The target is a phage head closure protein from Bacillota, possibly a single domain of it.

Target sequence: MSKVTFDQVIELVGDVEYIMDDEFNELAIEDKVEVFCNVKSVNRIDFYNAGNVGLKPSLIITMHNFEYNGEKQIIFDGNKFEVLKTYMSGDLIELMVGDKIGT

Starting nanobody, numbered sequentially along the chain: QVQLVETGGGLVQAGGSLRLSCATSGFIFSRYIMGWYRQAPGKERELVASINNLLVAYYADSVKGRFTISRDNAKNTISLEMNSLKPDDTAVYYCNILRPYGPPLDNWGQGTQVTVSS

Folding the sequences together gives this model.
């Protein structure tokens, strides 16, 4: 079992929601949240062996499970990726992320 | 405006229990990881526990097994049940939005004092 180091950073992208404050200003409460993580490229053979036909993952992000809040998009190295699947293992969560192909 | 109001502190004997509550307003509560922090006199503020919207909790080693964090998204509150309290738990306790990377947001409430006598 390989050891995982958390020396990389991604931004978790929350859904944008607008609210009216007491002064009738429209507020966007959500922002991007940076987290420490490990980033690995997806192995094509492992991807097909896992039965993920129809998904085109680029990266696997490993991070602490308590720092993930269900975000559906992340930014890594200036590029936005969609969270396709998650898998919890102990105190960690793996995010399988891919490009928004066709955007 | 973001508001965080801590209640439930007090003076207890070692081995005792307290339950803290944090009422929040001015933001979409379910969008954020929430944490309890504490600060003893002359010390840095430290994270004690956190809970995300998936109900996954984190605890500092010093409180693991004794403290339980919970959240109620319908009431926009978080709570901290503190059992087997020790004099070293004496501090002002604060709730805040947790930022996994970078300094905490500067929207601290007044906190609630917990004092544990030996």
């Amino acid at each position: 079992m390989s050891k995982v180091t958390f020396d990389q950073v991604i931004e978790l992208v929350g859904d944008v929601e607008y609210i009216m404050d007491d002064e009738f200003n429209e507020l966007a409460i959500e922002d991007k949240v940076e987290v420490f993580c490990n980033v690995k490229s997806v192995n094509r053979i492992d991807f097909y062996n896992a039965g993920n036909v129809g998904l085109k993952p680029s990266l696997i992000i490993t991070m602490h499970n308590f720092e993930y809040n269900g975000e559906k998009q992340i930014i890594f190295d200036g590029n936005k990726f969609e969270v396709l699947k998650t898998y919890m293992s102990g105190d960690l969560i793996e995010l399988m992320v891919g490009d928004k192909i066709g955007t | 405006q973001v508001q965080l109001v801590e209640t439930g502190g007090g003076l207890v004997q070692a081995g005792g229990s307290l339950r803290l509550s944090c009422a929040t307003s001015g933001f979409i509560f379910s969008r954020y990881i929430m944490g309890w922090y504490r600060q003893a006199p002359g010390k840095e503020r430290e994270l004690v526990a956190s809970i995300n919207n998936l109900l996954v909790a984190y605890y500092a080693d010093s409180v693991k097994g004794r403290f339980t964090i919970s959240r109620d998204n319908a009431k926009n509150t978080i709570s901290l049940e503190m059992n087997s309290l020790k004099p070293d738990d004496t501090a002002v306790y604060y709730c805040n939005i947790l930022r996994p990377y970078g300094p905490p947001l500067d929207n601290w409430g007044q906190g609630t004092q917990v004092t544990v006598s030996s």

All structures and effects described here come from a prediction model, and none rests on a binding measurement.

## Candidate 1: position 56

The CDR2 substitution V56->I leaves predicted binding essentially unchanged. Valine lies against the target's helical residues N65 and F66, and the longer isoleucine also reaches target M88. The added contact brings no evident benefit, and the starting design remains the parent sequence.

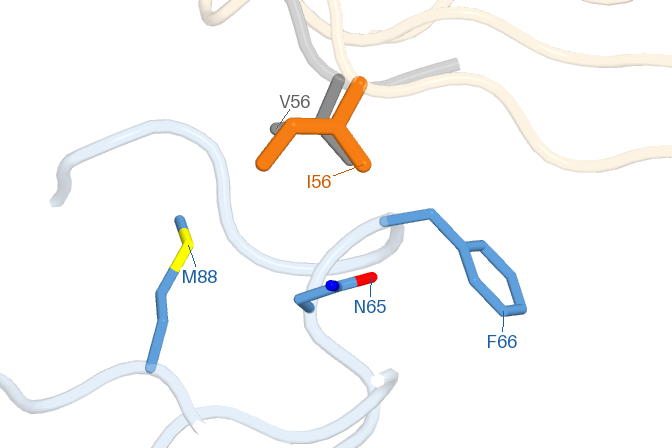
V56->I beside target N65, F66 and M88, with the old side chain in gray, the new one in orange and target residues in blue. Throughout, dashed lines are the polar contacts of just the one model drawn; some don't hold up in repeat predictions, and the text doesn't count them.

## Candidate 2: position 50

S50->L, in CDR2, is predicted to diminish binding. Serine only grazes target F66, and with leucine the model cannot place the binder reliably. There may be too little room here for a larger side chain, so serine stays.

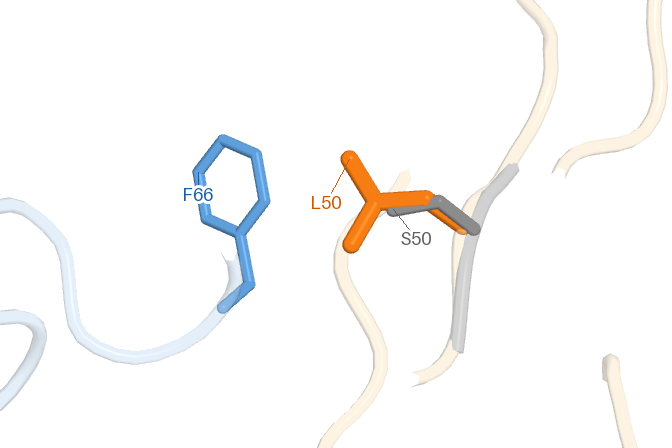
S50->L near target F66, with the variant overlaid on the parent's pose.

## Candidate 3: positions 28, 33, 100 and 101

Combining I28->N and I33->E in CDR1 with P100->R and Y101->R in CDR3 gives what is expected to be a weaker binder. In the parent sequence, I28 skims target E17, I33 rests against E67 and N69, P100 meets V33, V35 and E67, and Y101 covers V9, E34 and F36. The candidate has no dependable pose and is dropped. Introducing charges into these close contacts may be costly, but no single substitution can be blamed.

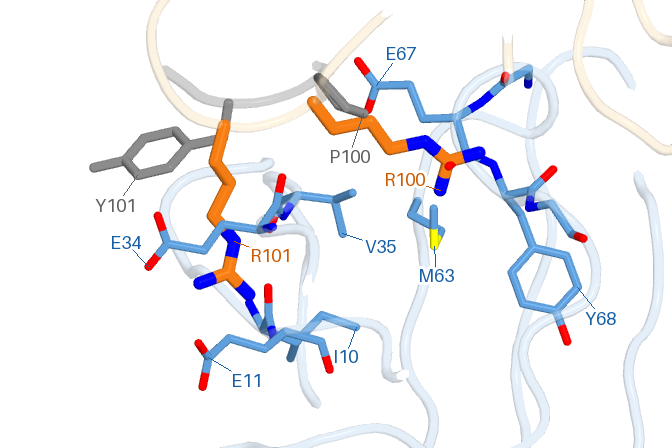
P100->R and Y101->R overlaid on the parent's pose, near target residues including E34, V35 and E67.

## Candidate 4: position 58

With Y58->I in CDR2, the nanobody is less likely to bind, by the model. Tyrosine lies against target F66, whereas the isoleucine variant finds no settled position. Hydrophobicity alone is apparently insufficient here, and tyrosine is retained.

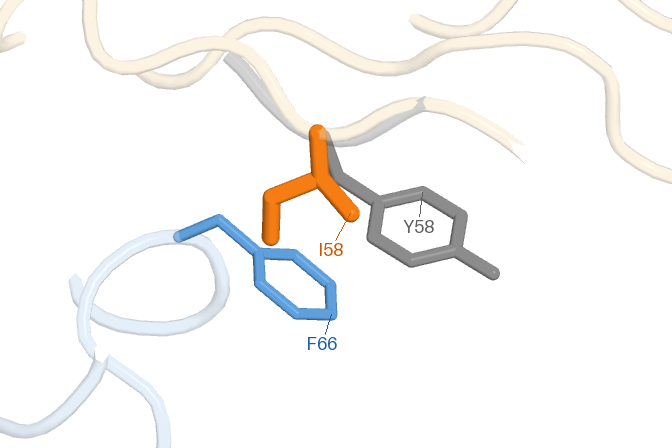
Y58->I next to target F66, superimposed on the parent's pose.

## Candidate 5: position 54

L54->F, also in CDR2, is predicted to boost binding. Leucine only brushes the target loop at Y68, N69 and G70, while phenylalanine settles against N69 and G70. A flat ring plausibly suits the backbone exposed at a glycine. Elsewhere, binder Y32 gains a hydrogen bond to target E17, and binder Y101 loses its backbone bond to E34. This candidate becomes the parent sequence.

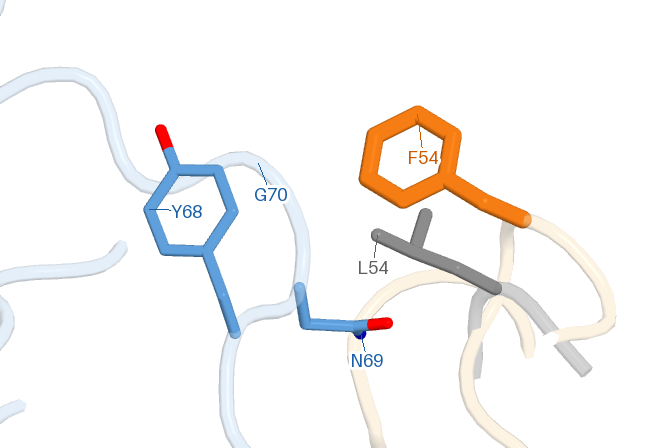
L54->F beside target Y68, N69 and G70.

## Candidate 6: position 101

The modelled interaction gets much weaker with Y101->E in CDR3. Tyrosine covers target E34 and F36, and no reliable pose survives its replacement. A likely cause is repulsion between the new carboxylate and E34. The substitution is discarded.

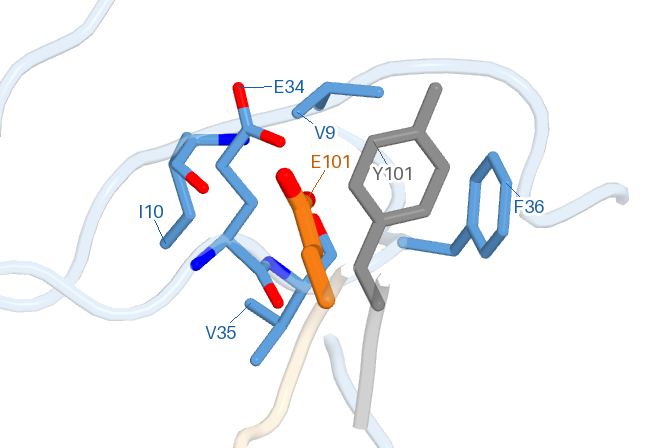
Y101->E overlaid on the parent's pose, near target V9, I10, E34, V35 and F36.

## Candidate 7: positions 28, 53, 56 and 101

Together, I28->T, N53->S, V56->I and Y101->S yield what is expected to be a stronger binder. In CDR1, T28 keeps the backbone hydrogen bond to target E17 and replaces isoleucine's nonpolar contact with a further hydrogen bond. In CDR2, S53 likewise keeps a backbone bond to target N69 and adds another, while I56 again reaches M88. S101 trades the ring's contacts for a hydrogen bond to the backbone of target K32, and binder P100 loses contact with V35 and E67.

Small hydroxyl side chains seem to suit these polar partners, although the gain cannot be assigned to any one of them. All four substitutions enter the parent sequence.

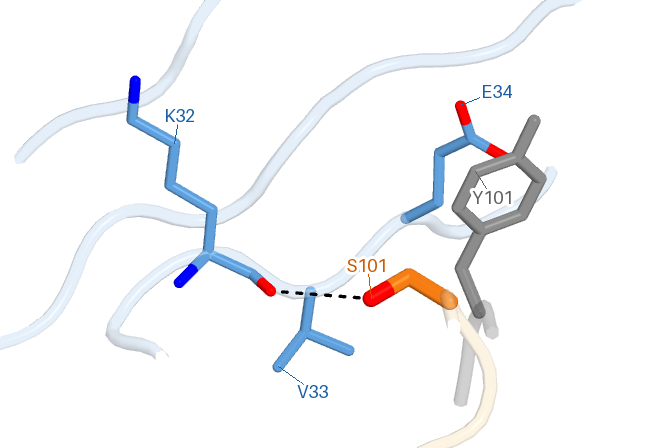
Y101->S near target K32, V33 and E34, with the old binder overlaid on the new pose.

## Candidate 8: position 26

G26->S, in CDR1, is predicted to diminish binding sharply. Both residues make only glancing contact with target I19. Binder T28 loses its backbone bond to E17, although P100 regains V35 and E67 and S101 forms a backbone bond with E34. These mixed changes do not readily explain so large a loss. The loop may need a conformation that favors glycine, which is kept.

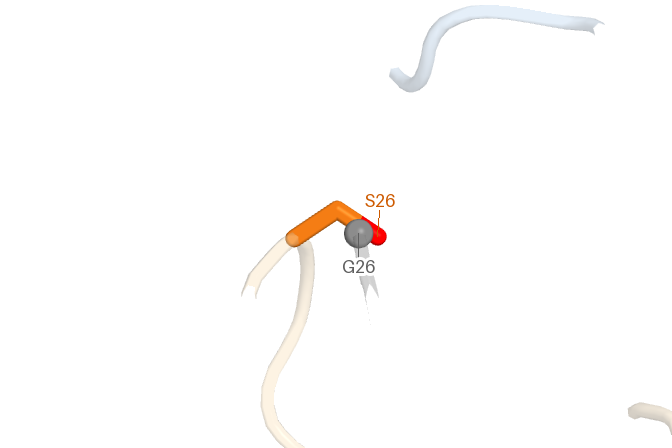
G26->S, with no target residue close enough to be drawn.

## Candidate 9: position 97

By the model, I97->V in CDR3 makes binding neither more nor less likely. Isoleucine just reaches target I29, and the shorter valine has no persistent target contact. That marginal contact appears dispensable, and the parent sequence is unchanged.

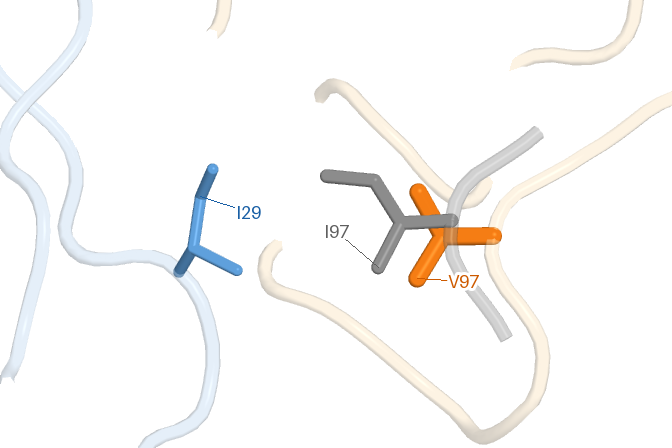
I97->V near target I29.

## Candidate 10: position 53

With S53->K, the nanobody is expected to be a much weaker binder. Serine's hydrogen bonds to target N69 give way to an uncertain pose. Since both asparagine and serine are accommodated in this part of CDR2, lysine is probably too long or its charge poorly placed. Serine stays.

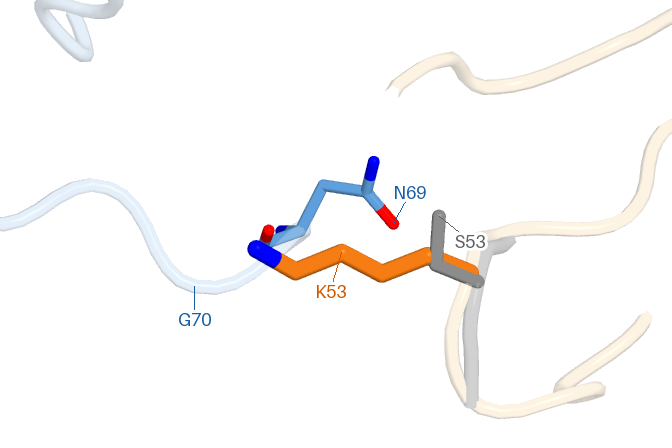
S53->K beside target N69 and G70, superimposed on the parent's pose.

## Candidate 11: position 100

The modelled interaction gets stronger with P100->G in CDR3. Proline presses against target V33, whereas glycine lies lightly along V33, E34, V35 and E67. More packing therefore does not explain the gain. Removing the rigid ring may instead let the loop fit the target strand more comfortably. G100 is carried into the parent sequence.

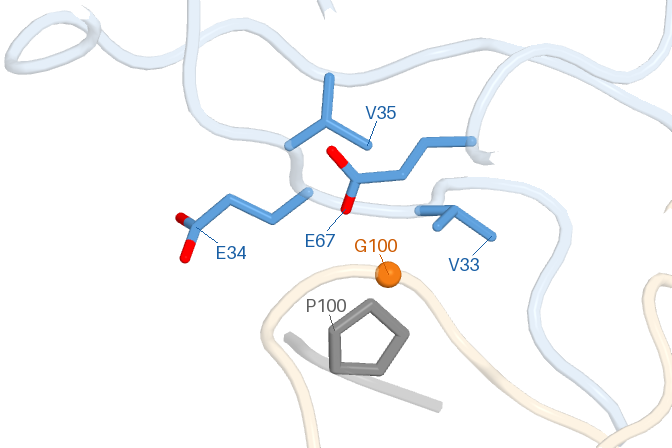
P100->G alongside target V33, E34, V35 and E67.

## Candidate 12: position 105

L105->N, in CDR3, makes the nanobody less likely to bind, by the model. Leucine rests against I19 on a target strand, and asparagine holds no lasting contact. A new contact between binder Q1 and target D22 apparently cannot offset the lost hydrophobic pairing, so leucine is retained.

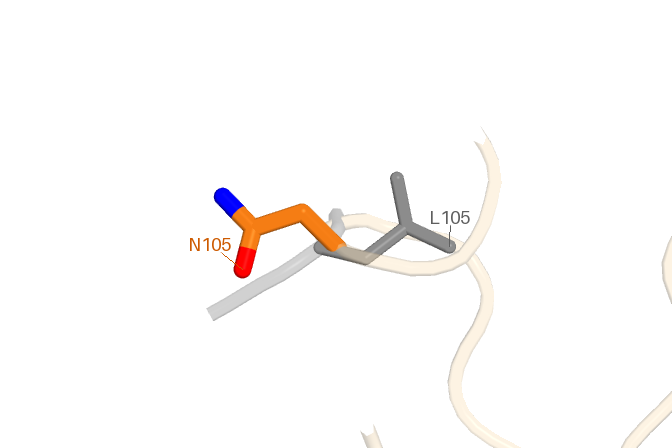
L105->N with the old binder overlaid on the new pose and no target residue near enough to be drawn.

## Candidate 13: position 100

G100->L is predicted to diminish binding, and is not adopted. Leucine makes firmer contact with target V33 and E67 than glycine does. Yet both leucine and proline fare worse than glycine, suggesting that backbone freedom or lack of bulk matters more here than side-chain contact.

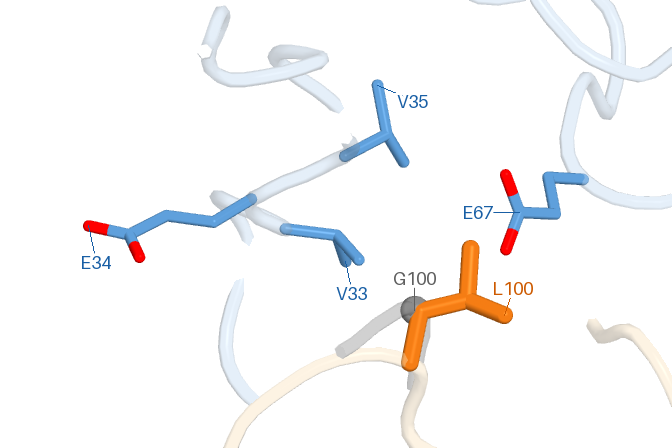
G100->L alongside target V33, E34, V35 and E67.

## Candidate 14: position 32

The CDR1 substitution Y32->T gives what is expected to be a far weaker binder. Tyrosine hydrogen-bonds to target E17 and leans on I29, while threonine merely grazes N69. The pose shifts, so that binder V2 loses target I19 and M20, and T28 loses its backbone bond to E17. Binder R31 gains a salt bridge to D15 and R99 engages E67, evidently without compensating. Tyrosine seems to anchor this side of the interface, and it stays.

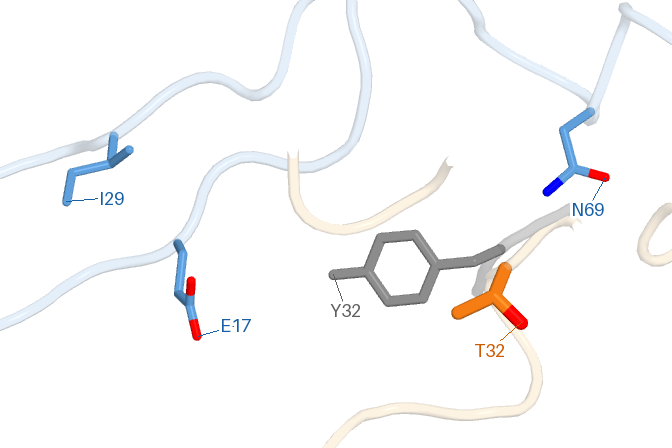
Y32->T with target E17, I29 and N69.

## Candidate 15: position 32

With Y32->F, the modelled interaction gets weaker. Phenylalanine touches target E17 and I29 but lacks the hydroxyl that bonds to E17. The loss is smaller than with threonine, which suggests that the ring and the hydroxyl at its tip both contribute. The parent sequence keeps tyrosine.

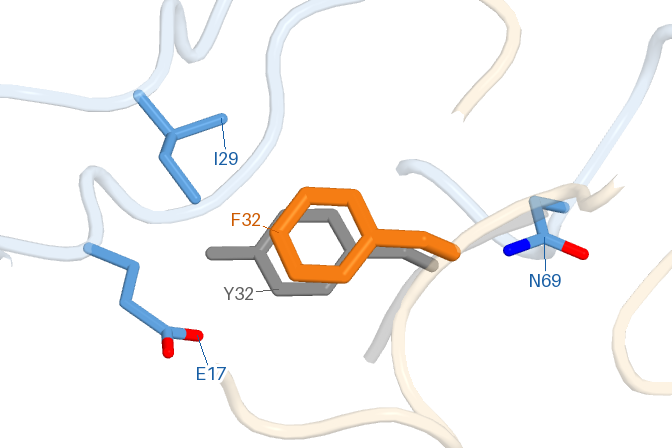
Y32->F with target E17, I29 and N69.

## Candidate 16: positions 33, 56, 100 and 101

The combination of I33->T, I56->K, G100->R and S101->Q is much less likely to bind, by the model. In the parent sequence, I33 meets target E67 and N69, I56 meets N65, F66 and M88, and G100 skims the strand around V33. S101 by now hydrogen-bonds to both the backbone and side chain of E34 and touches F36. The candidate cannot be placed with confidence and is set aside. Bulk at position 100 or charge near F66 could contribute, but the effects cannot be separated.

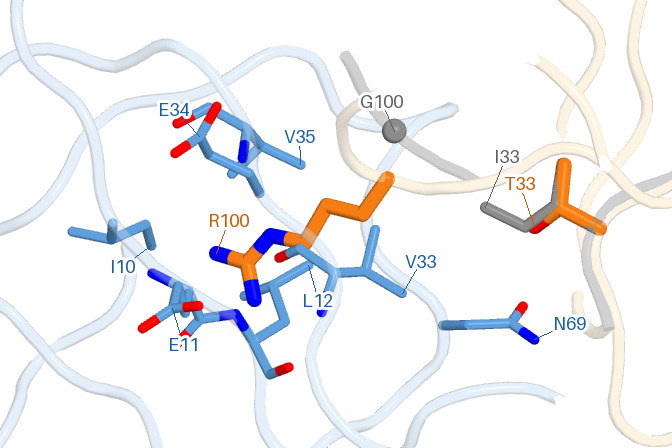
G100->R and I33->T overlaid on the parent's pose, near target residues including V33, E34, V35 and N69.

## Candidate 17: position 58

Y58->N leaves the modelled interaction about as strong as before. Asparagine maintains the contact with target F66, so an aromatic ring appears unnecessary. Tyrosine and asparagine both offer a flat group with polar atoms, which the isoleucine tested in an earlier parent lacks, and this may explain the difference. Y58 remains in the parent sequence.

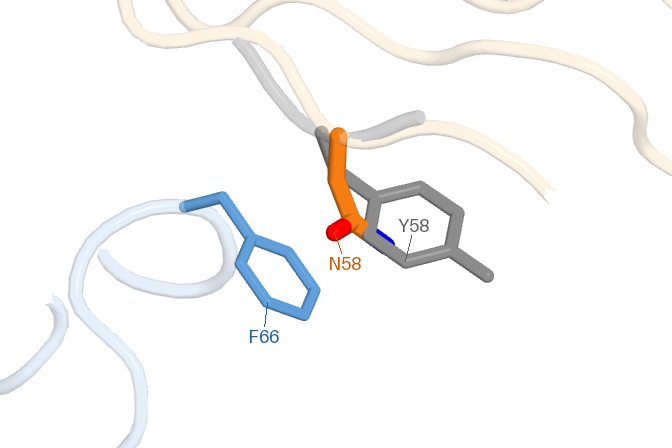
Y58->N next to target F66.

## Candidate 18: position 52

N52->D, in CDR2, is predicted to diminish binding severely. Asparagine hydrogen-bonds to the backbone of target N65 and Y68, while the aspartate variant has no convincing pose. Aspartate is similar in shape but cannot donate side-chain hydrogen bonds, and it probably sets a negative charge against backbone carbonyls. Asparagine is kept.

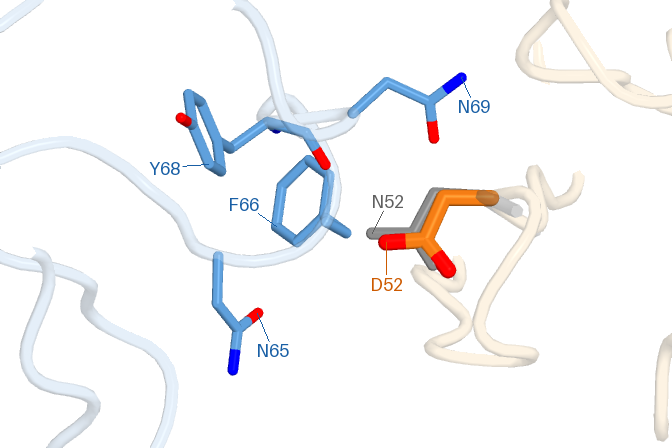
N52->D superimposed on the parent's pose, near target N65, F66, Y68 and N69.

## What the predictions favor

The best design is candidate 11, which carries I28->T, N53->S, L54->F, V56->I, P100->G and Y101->S. It is expected to be a far stronger binder than the starting nanobody, and its interface is modelled with confidence.

Final sequence: QVQLVETGGGLVQAGGSLRLSCATSGFTFSRYIMGWYRQAPGKERELVASINSFLIAYYADSVKGRFTISRDNAKNTISLEMNSLKPDDTAVYYCNILRGSGPPLDNWGQGTQVTVSS

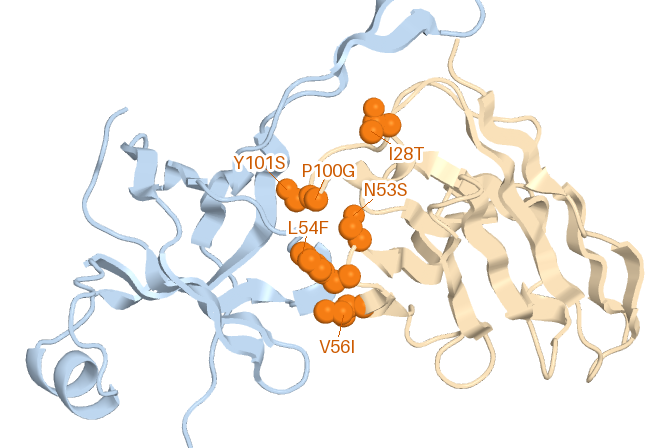
The final complex, with the target in pale blue, the binder in pale orange and side chains that differ from the start as orange spheres.

Around target E17, the predictions favor hydrogen-bond donors, above all tyrosine at binder position 32, accompanied by T28 and a salt bridge from R31. The nearby target I19 calls for a hydrophobic partner such as L105, and it also meets binder V2, whose backbone pairs with M20.

Along target N65 to G70, the favored binder has a donating amide at position 52, a short polar residue at 53 and an aromatic ring at 54. Valine or isoleucine serves at 56 and tyrosine or asparagine at 58, while I33 lies against E67 and N69. At the target strand from V33 to F36, glycine is preferred at binder position 100. Its neighbor S101 hydrogen-bonds to E34, though serine is tested only in combination, and binder R99 forms a salt bridge with the loop residue E30.

The predictions argue against acidic residues at binder positions 52 and 101, lysine at 53, leucine at 50 or 100, isoleucine at 58 and asparagine at 105. They also favor leaving G26 and both the ring and hydroxyl of Y32 intact.